# Fitting a nanobody to the helices and acidic loop of a tetratricopeptide repeat protein

A lone tryptophan marks the site on our target, a tetratricopeptide repeat protein from Endozoicomonas. It shares a helix with a methionine and an alanine, forming a nonpolar patch just ahead of a run of acidic residues.

The target sequence is: MKRLIPLLFAVLLTGCAGSGQIAYISPSILGGGSPYSDRSDAVGTLLDQAWNAMAEDELSRAGSALSRAMRISPTDPSVYYLMAQLRKEQGQYDQARELAGRALSLGPNHGLKRQLNAFLANLG

The starting nanobody is: QVQLQESGGGLVQAGGSLRLSCAASGRTEIAKSVGWFRQAPGKEREFVAAINWLYGRTYDADSVKGRFAISRDNAKNTVYLQMNSLKPEDTAVYYCAAGLRYRIKTPAEEYAYWGQGTQVTVSS

Predicted starting complex, target first:
């Protein structure tokens, strides 16, 4: 679901019509919708920034956020997963595969493990 | 190369609902975004809605916002357009199109692959 907010009613050029429209419209362009938006820690914030940057093809911005996340938590499997996705988007498939393997070795939860296995399968 | 096949078009009464499907085949890994366009007789092709495949970000044209919802089923390589509260002015041939970038773009020339279209007719 996608959306807008009242104090943002000029940002996406949505009208101020109907209070119910805000409930149906998420701020997808302004950083909503990442799987990391529920994390309250510094690394979670950086993962959210990287996800949103990659969704907009802003790979340099994603790389900067992920480099900072790596320095804060070099053993967080989610950081390696997003680094792998970044390398894949850059066409660096061998590096992507290595980073996903590293993420698996760090003991990811079941959800992330499924994502990593699917990622590796799609790399070929 | 990506092949796109629309289905689900037809005749529906004003106020009714219809769900269009766009099934993707071929090298689907290169189709990073999928959009729906429509073209009424004598009019230019018009952007309706789009979704990026991996990150799930969506964008709806103002003319359909709140009435149409785009979604995807990655397991079936299929994108859906749920059309509710249909109006006679929604009558058109609906095309799905695939873009090679995750950032959603509205001009038709940003989309590299096109389906053949499905007719939607909304009677008063």
């Amino acid at each position: 679901m996608k959306r807008l907010i009242p104090l943002l009613f000029a940002v996406l050029l949505t009208g101020c019509a109907g209070s119910g429209q805000i409930a149906y419209i998420s701020p997808s362009i302004l950083g909503g919708g990442s799987p990391y938006s529920d994390r309250s820690d510094a690394v979670g914030t950086l993962l959210d920034q990287a996800w949103n940057a990659m969704a907009e093809d802003e790979l340099s911005r994603a790389g900067s956020a992920l480099s900072r996340a790596m320095r804060i938590s070099p053993t967080d499997p989610s950081v390696y997963y997003l680094m792998a996705q970044l390398r894949k988007e850059q066409g660096q498939y061998d590096q992507a595969r290595e980073l996903a393997g590293r993420a698996l070795s760090l003991g990811p939860n079941h959800g992330l493990k499924r994502q990593l296995n699917a990622f590796l399968a799609n790399l070929g | 190369q990506v092949q796109l096949q629309e289905s689900g078009g037809g005749l529906v009464q004003a106020g009714g609902s219809l769900r269009l499907s766009c099934a993707a085949s071929g090298r689907t890994e290169i189709a990073k975004s999928v959009g729906w366009f429509r073209q009424a007789p004598g009019k230019e092709r018009e952007f309706v809605a789009a979704i990026n495949w991996l990150y799930g970000r969506t964008y709806d044209a103002d003319s359909v916002k709140g009435r149409f919802a785009i979604s995807r089923d990655n397991a079936k390589n299929t994108v859906y357009l749920q059309m509710n509260s249909l109006k006679p002015e929604d009558t058109a041939v609906y095309y799905c199109a695939a873009g090679l970038r995750y950032r959603i773009k509205t001009p038709a020339e940003e989309y590299a692959y096109w389906g053949q279209g499905t007719q939607v007719t909304v009677s008063s």

Every statement about binding here comes from a prediction, with structures and outcomes alike computed rather than measured. Residues are numbered sequentially along each chain, not by an antibody scheme.

In the starting design, our first lead, the binder's CDR2 loop lays Y55 against the target's W51, M54 and A55. CDR3 meets the acidic run of E56, D57 and E58, while K32 in CDR1 forms a salt bridge with target E89.

## CDR3 and the acidic run

What happens if R103->E reverses a charge in CDR3? The edit is predicted to be damaging. In the current lead, binder R103 forms salt bridges with target E56 and E58, and hydrogen bonds to the backbone of E56 and, through its own backbone, to D57. The variant cannot be placed reliably, but a glutamate would presumably be repelled by the same acids that attract arginine.

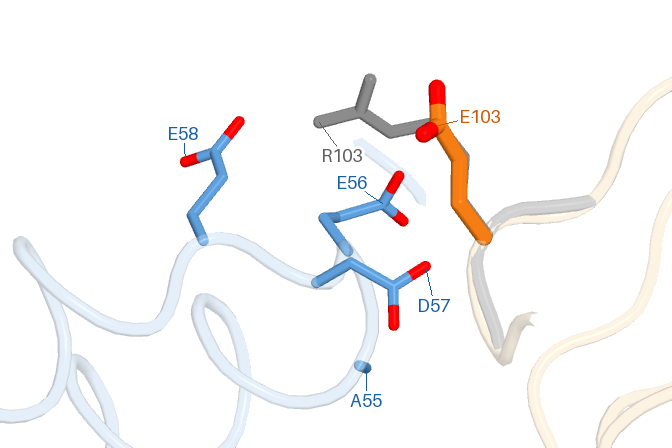
Binder edit R103->E is laid onto the earlier pose near target A55, E56, D57 and E58, with the old side chain gray, the new one orange and target residues blue. Dashes in these pictures mark polar contacts in a single prediction; the discussion ignores those that don't recur across predictions.

What about adding positive charge next door, with Y102->R? This too is predicted to be damaging. Binder Y102 rests against target A55 and hydrogen bonds to E89, while its backbone bonds to D57. No dependable pose emerges with arginine, which suggests that fit matters more here than simply opposing the target's charge.

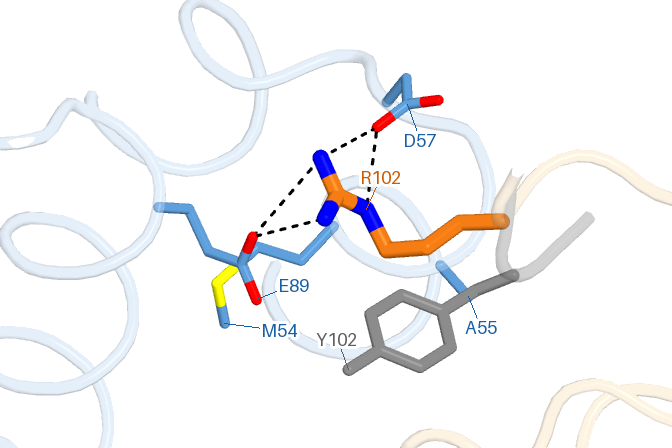
Binder edit Y102->R is shown with target M54, A55, D57 and E89.

How does CDR3 respond to G99->S + Y102->N? The pair is predicted to be advantageous, and the variant becomes the current lead. In a different pose, binder N102 keeps the contacts with target A55, D57 and E89, and adds hydrogen bonds to D57 and the backbone of M54. A short amide that both donates and accepts hydrogen bonds plausibly suits this spot. Binder position 99 has no steady contact before or after, but losing a glycine can reshape a loop, so the credit stays with the pair.

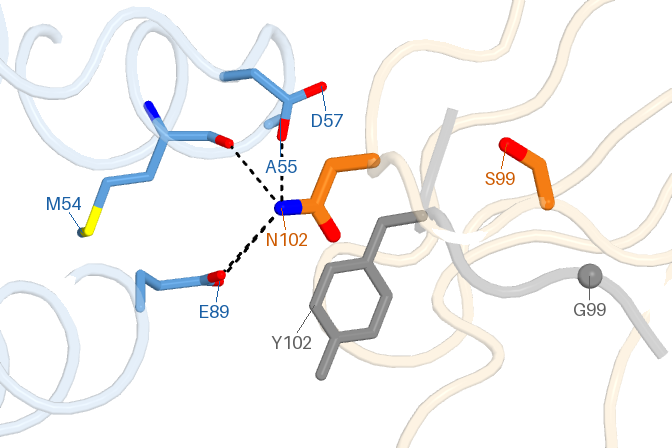
Binder edits G99->S + Y102->N are shown with target M54, A55, D57 and E89.

Suppose Y55->A + N102->Y removes a ring from CDR2 and restores one in CDR3? The prediction is that this is severely damaging, and the pose becomes uncertain. In the current lead, binder Y55 covers target W51, M54 and A55 and hydrogen bonds to E89, work that alanine's methyl group could hardly do. The amide of binder N102 goes at the same time, so either loss may contribute.

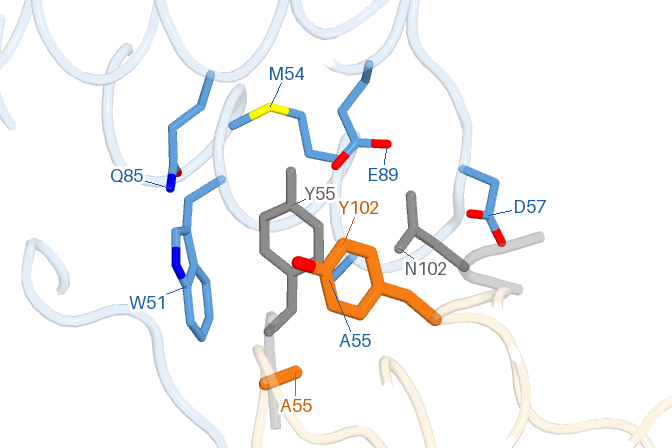
Binder edits Y55->A + N102->Y appear beside target W51, M54, A55, D57, Q85 and E89.

Where does L100->E + N102->R take the design? It is predicted to be strongly damaging, with no trustworthy pose to inspect. Binder L100 has no lasting target contact, whereas N102 hydrogen bonds to target M54, D57 and E89. Arginine may be too long for that network, and the new glutamate may be unwelcome near an acidic surface, but this variant cannot separate the two.

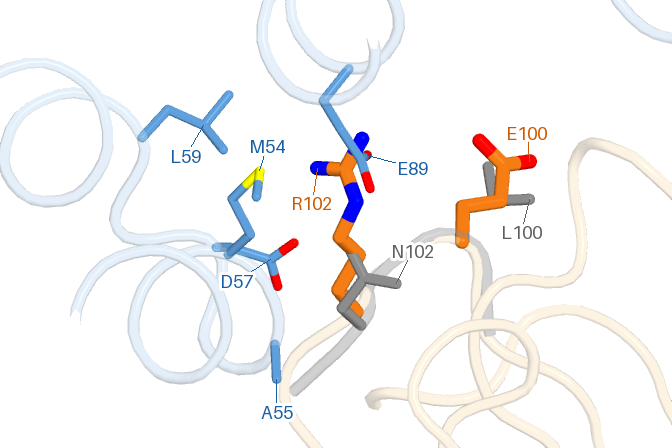
Binder edits L100->E + N102->R are laid onto the earlier pose near target M54, A55, D57, L59 and E89.

## CDR2 and the helical face

What follows from L54->T + Y55->M? These edits are predicted to be highly damaging. In the current lead, binder L54 lies against target Q85, and Y55 spans the tryptophan patch. The variant has no clear placement. Methionine is nonpolar but offers neither a flat ring nor a hydroxyl for target E89, a plausible cause, although the threonine may share the blame.

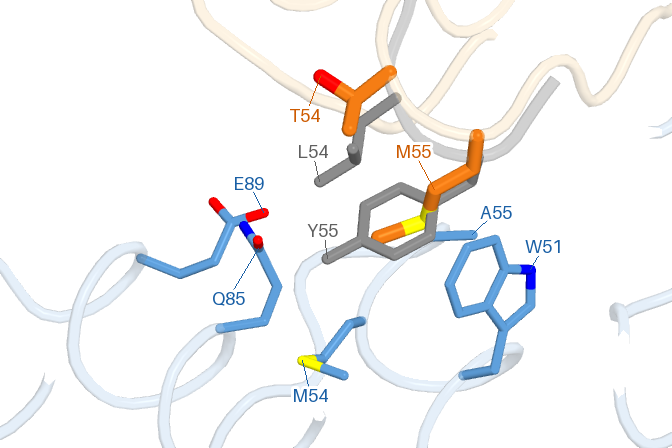
Binder edits L54->T + Y55->M are laid onto the earlier pose near target W51, M54, A55, Q85 and E89.

How does N52->G + R57->Y fare? It is predicted to be severely damaging. Binder N52 only grazes target A55, but binder R57 lies against A55, hydrogen bonds to the target's own N52 and forms a salt bridge with E56. Without a reliable new pose, we can only infer that tyrosine forfeits the charge pairing and that glycine may loosen CDR2.

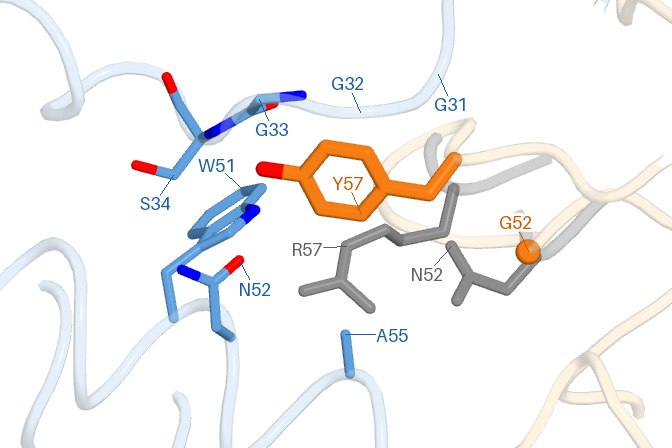
Binder edits N52->G + R57->Y are laid onto the earlier pose near target G31 to S34, W51, N52 and A55.

And if both positions become lysine, as in N52->K + R57->K? Again the result is predicted to be strongly damaging, and the new contacts cannot be read. Lysine keeps the charge at binder position 57, but may not reproduce the packing and hydrogen bonding of arginine's flat guanidinium group at target N52. The other lysine could also crowd target A55.

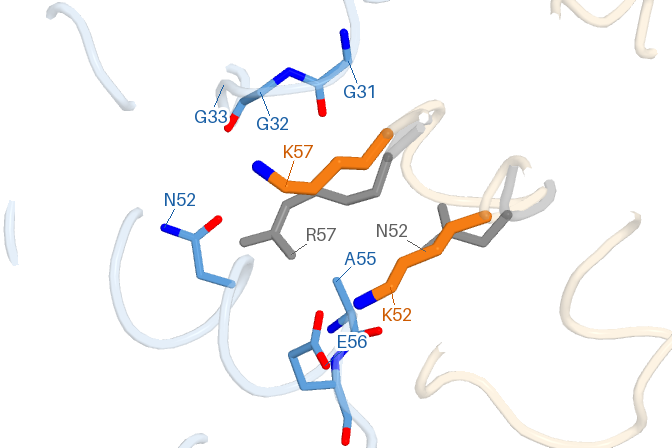
Binder edits N52->K + R57->K are laid onto the earlier pose near target G31 to G33, N52, A55 and E56.

What does L54->S do on its own? It is predicted to be advantageous and joins G99->S + Y102->N in the current lead. Where leucine leans on target Q85, serine just brushes Q85 and W51. The pose shifts, so binder Y55 now packs against target E89, while binder N102 loses its hydrogen bond to the backbone of target M54. The smaller side chain perhaps gives the neighboring tyrosine room to settle.

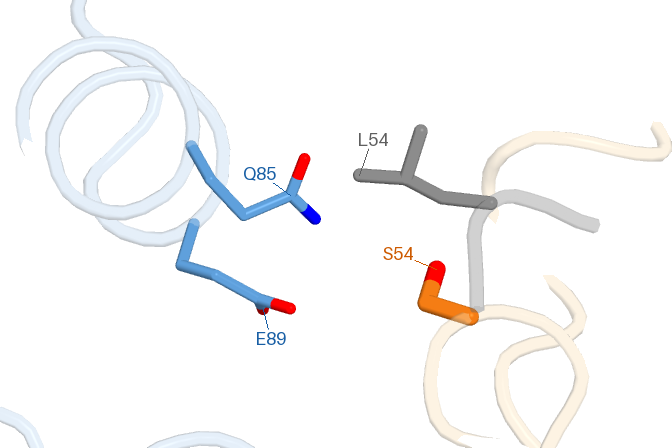
Binder edit L54->S is shown with target Q85 and E89.

## The rim of the interface

Back in CDR3, what is the effect of R101->T? The edit is predicted to be damaging and is not kept. Binder R101, which forms a salt bridge with target D57 in the starting design, now only skims it, as does threonine. As the pose shifts, binder N52 and N102 gain hydrogen bonds to the backbones of target A55 and M54, respectively, and N102 packs against D57. However, binder R103 loses its backbone bond to D57, a loss that may outweigh those gains.

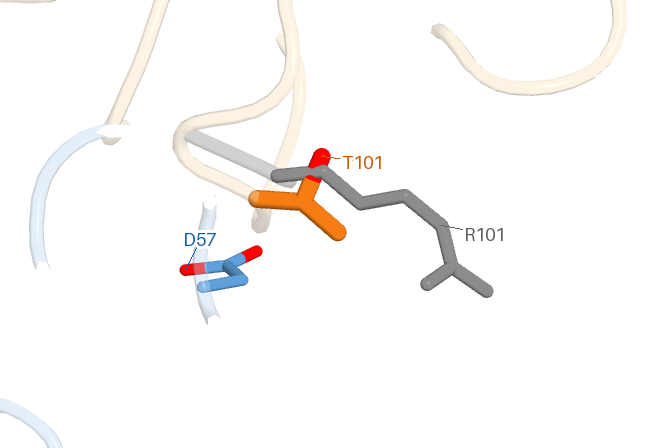
Binder edit R101->T is shown beside target D57.

Does the answer change with a CDR1 partner, in E29->D + R101->T? No, the pair is also predicted to be damaging. Neither acid at binder position 29 holds a target contact, and T101 stays at the fringe of target D57. In the shifted pose, binder N52 bonds to the backbone of target A55, and binder R103 trades its backbone bond to D57 for a salt bridge. More charge pairing evidently need not improve the prediction.

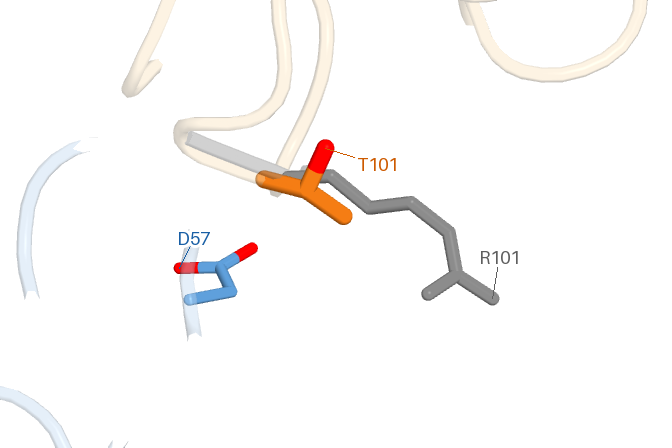
The R101->T edit of this variant appears with target D57.

What about R101->T + K105->Q, both within CDR3? This combination is predicted to be damaging. The binder takes a different pose, yet position 101 remains marginal at target D57, and position 105 has no steady partner before or after. These contacts do not explain the result, though removing two positive charges might lessen attraction to an acidic site.

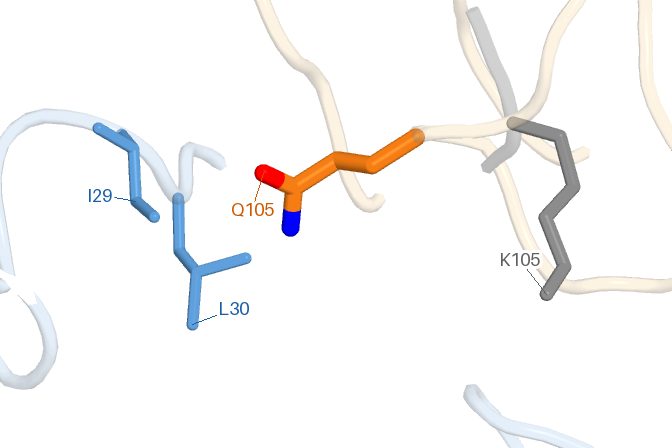
Binder edit K105->Q is shown near target I29 and L30, with the old binder laid onto the new pose.

And how does R101->T + P107->G turn out? It is predicted to be advantageous, and both edits enter the current lead. Binder T101 still only grazes target D57, and neither proline nor glycine at 107 makes a steady contact. The gains come elsewhere as the pose shifts: binder R57 and Y59 pack against target L30, and binder N102 against D57. Since R101->T alone is predicted to be damaging, P107->G makes the difference in this background, perhaps by freeing the CDR3 backbone.

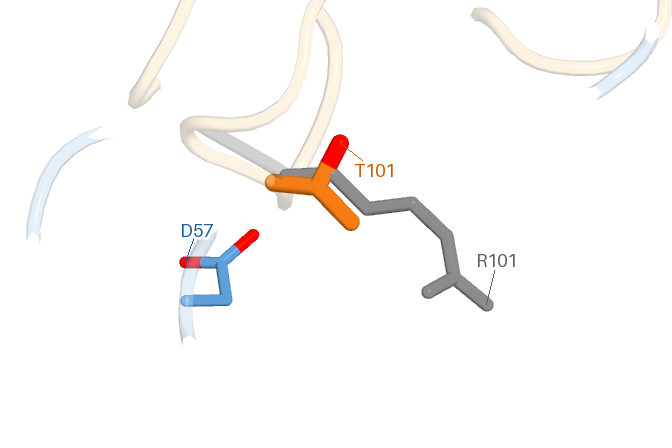
Binder edit R101->T is shown near target D57, with the old binder laid onto the new pose.

## CDR2 and the glycine-rich loop

What if Y55->V + R57->L puts aliphatic side chains in CDR2? The variant is predicted to be severely damaging and has no dependable pose. In the current lead, binder Y55 contacts target W51, M54, A55 and E89, while binder R57 lies along L30 and hydrogen bonds to target N52 and the backbone of P27. Valine and leucine are shorter and their side chains cannot hydrogen bond, so both reach and polar contacts are probably lost.

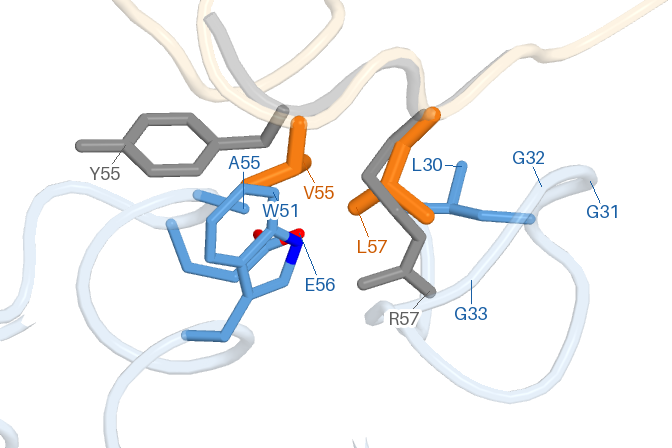
Binder edits Y55->V + R57->L are laid onto the earlier pose near target L30 to G33, W51, A55 and E56.

How does the single edit R57->H compare with the current lead? It is predicted to be highly damaging, and here the effect belongs to one position. The variant cannot be placed with confidence. Histidine can hydrogen bond, but it is short and mostly neutral, and probably cannot link target P27, L30 and N52 as arginine does.

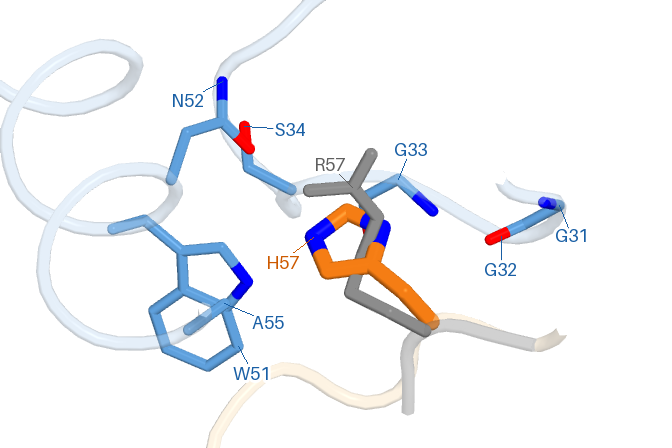
Binder edit R57->H is laid onto the earlier pose near target G31 to S34, W51, N52 and A55.

## The interface as a whole

The best design carries L54->S + G99->S + R101->T + Y102->N + P107->G. Its predicted binding is far better than that of the start, and its modelled interface is moderately confident.

Its sequence is: QVQLQESGGGLVQAGGSLRLSCAASGRTEIAKSVGWFRQAPGKEREFVAAINWSYGRTYDADSVKGRFAISRDNAKNTVYLQMNSLKPEDTAVYYCAASLTNRIKTGAEEYAYWGQGTQVTVSS

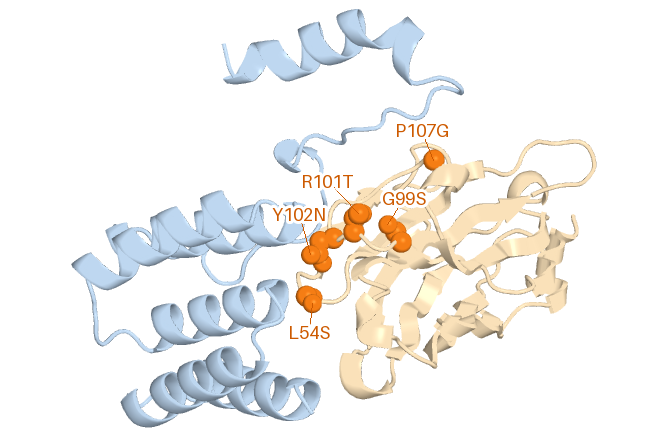
The whole final complex is shown with the target pale blue, the binder pale orange and the side chains that differ from the start as orange spheres.

What, then, does this target want? In CDR2, the predictions favor a tyrosine at 55 to cover the target's W51 patch and bond to E89, and an arginine at 57 to reach target P27, L30 and N52. At binder position 54, they prefer a small serine to leucine. In support, binder T58 pairs its backbone with target G31, binder Y59 rests on I25, I29 and L30, and binder K32 keeps its salt bridge with E89.

In CDR3, they favor an arginine at 103 for target E56 and E58, and a compact asparagine at 102, introduced together with S99, for target D57 and E89. Threonine at 101 is favored only alongside glycine at 107. The predictions argue against an acid at 103, an arginine at 102, and variants that give up binder Y55 or R57.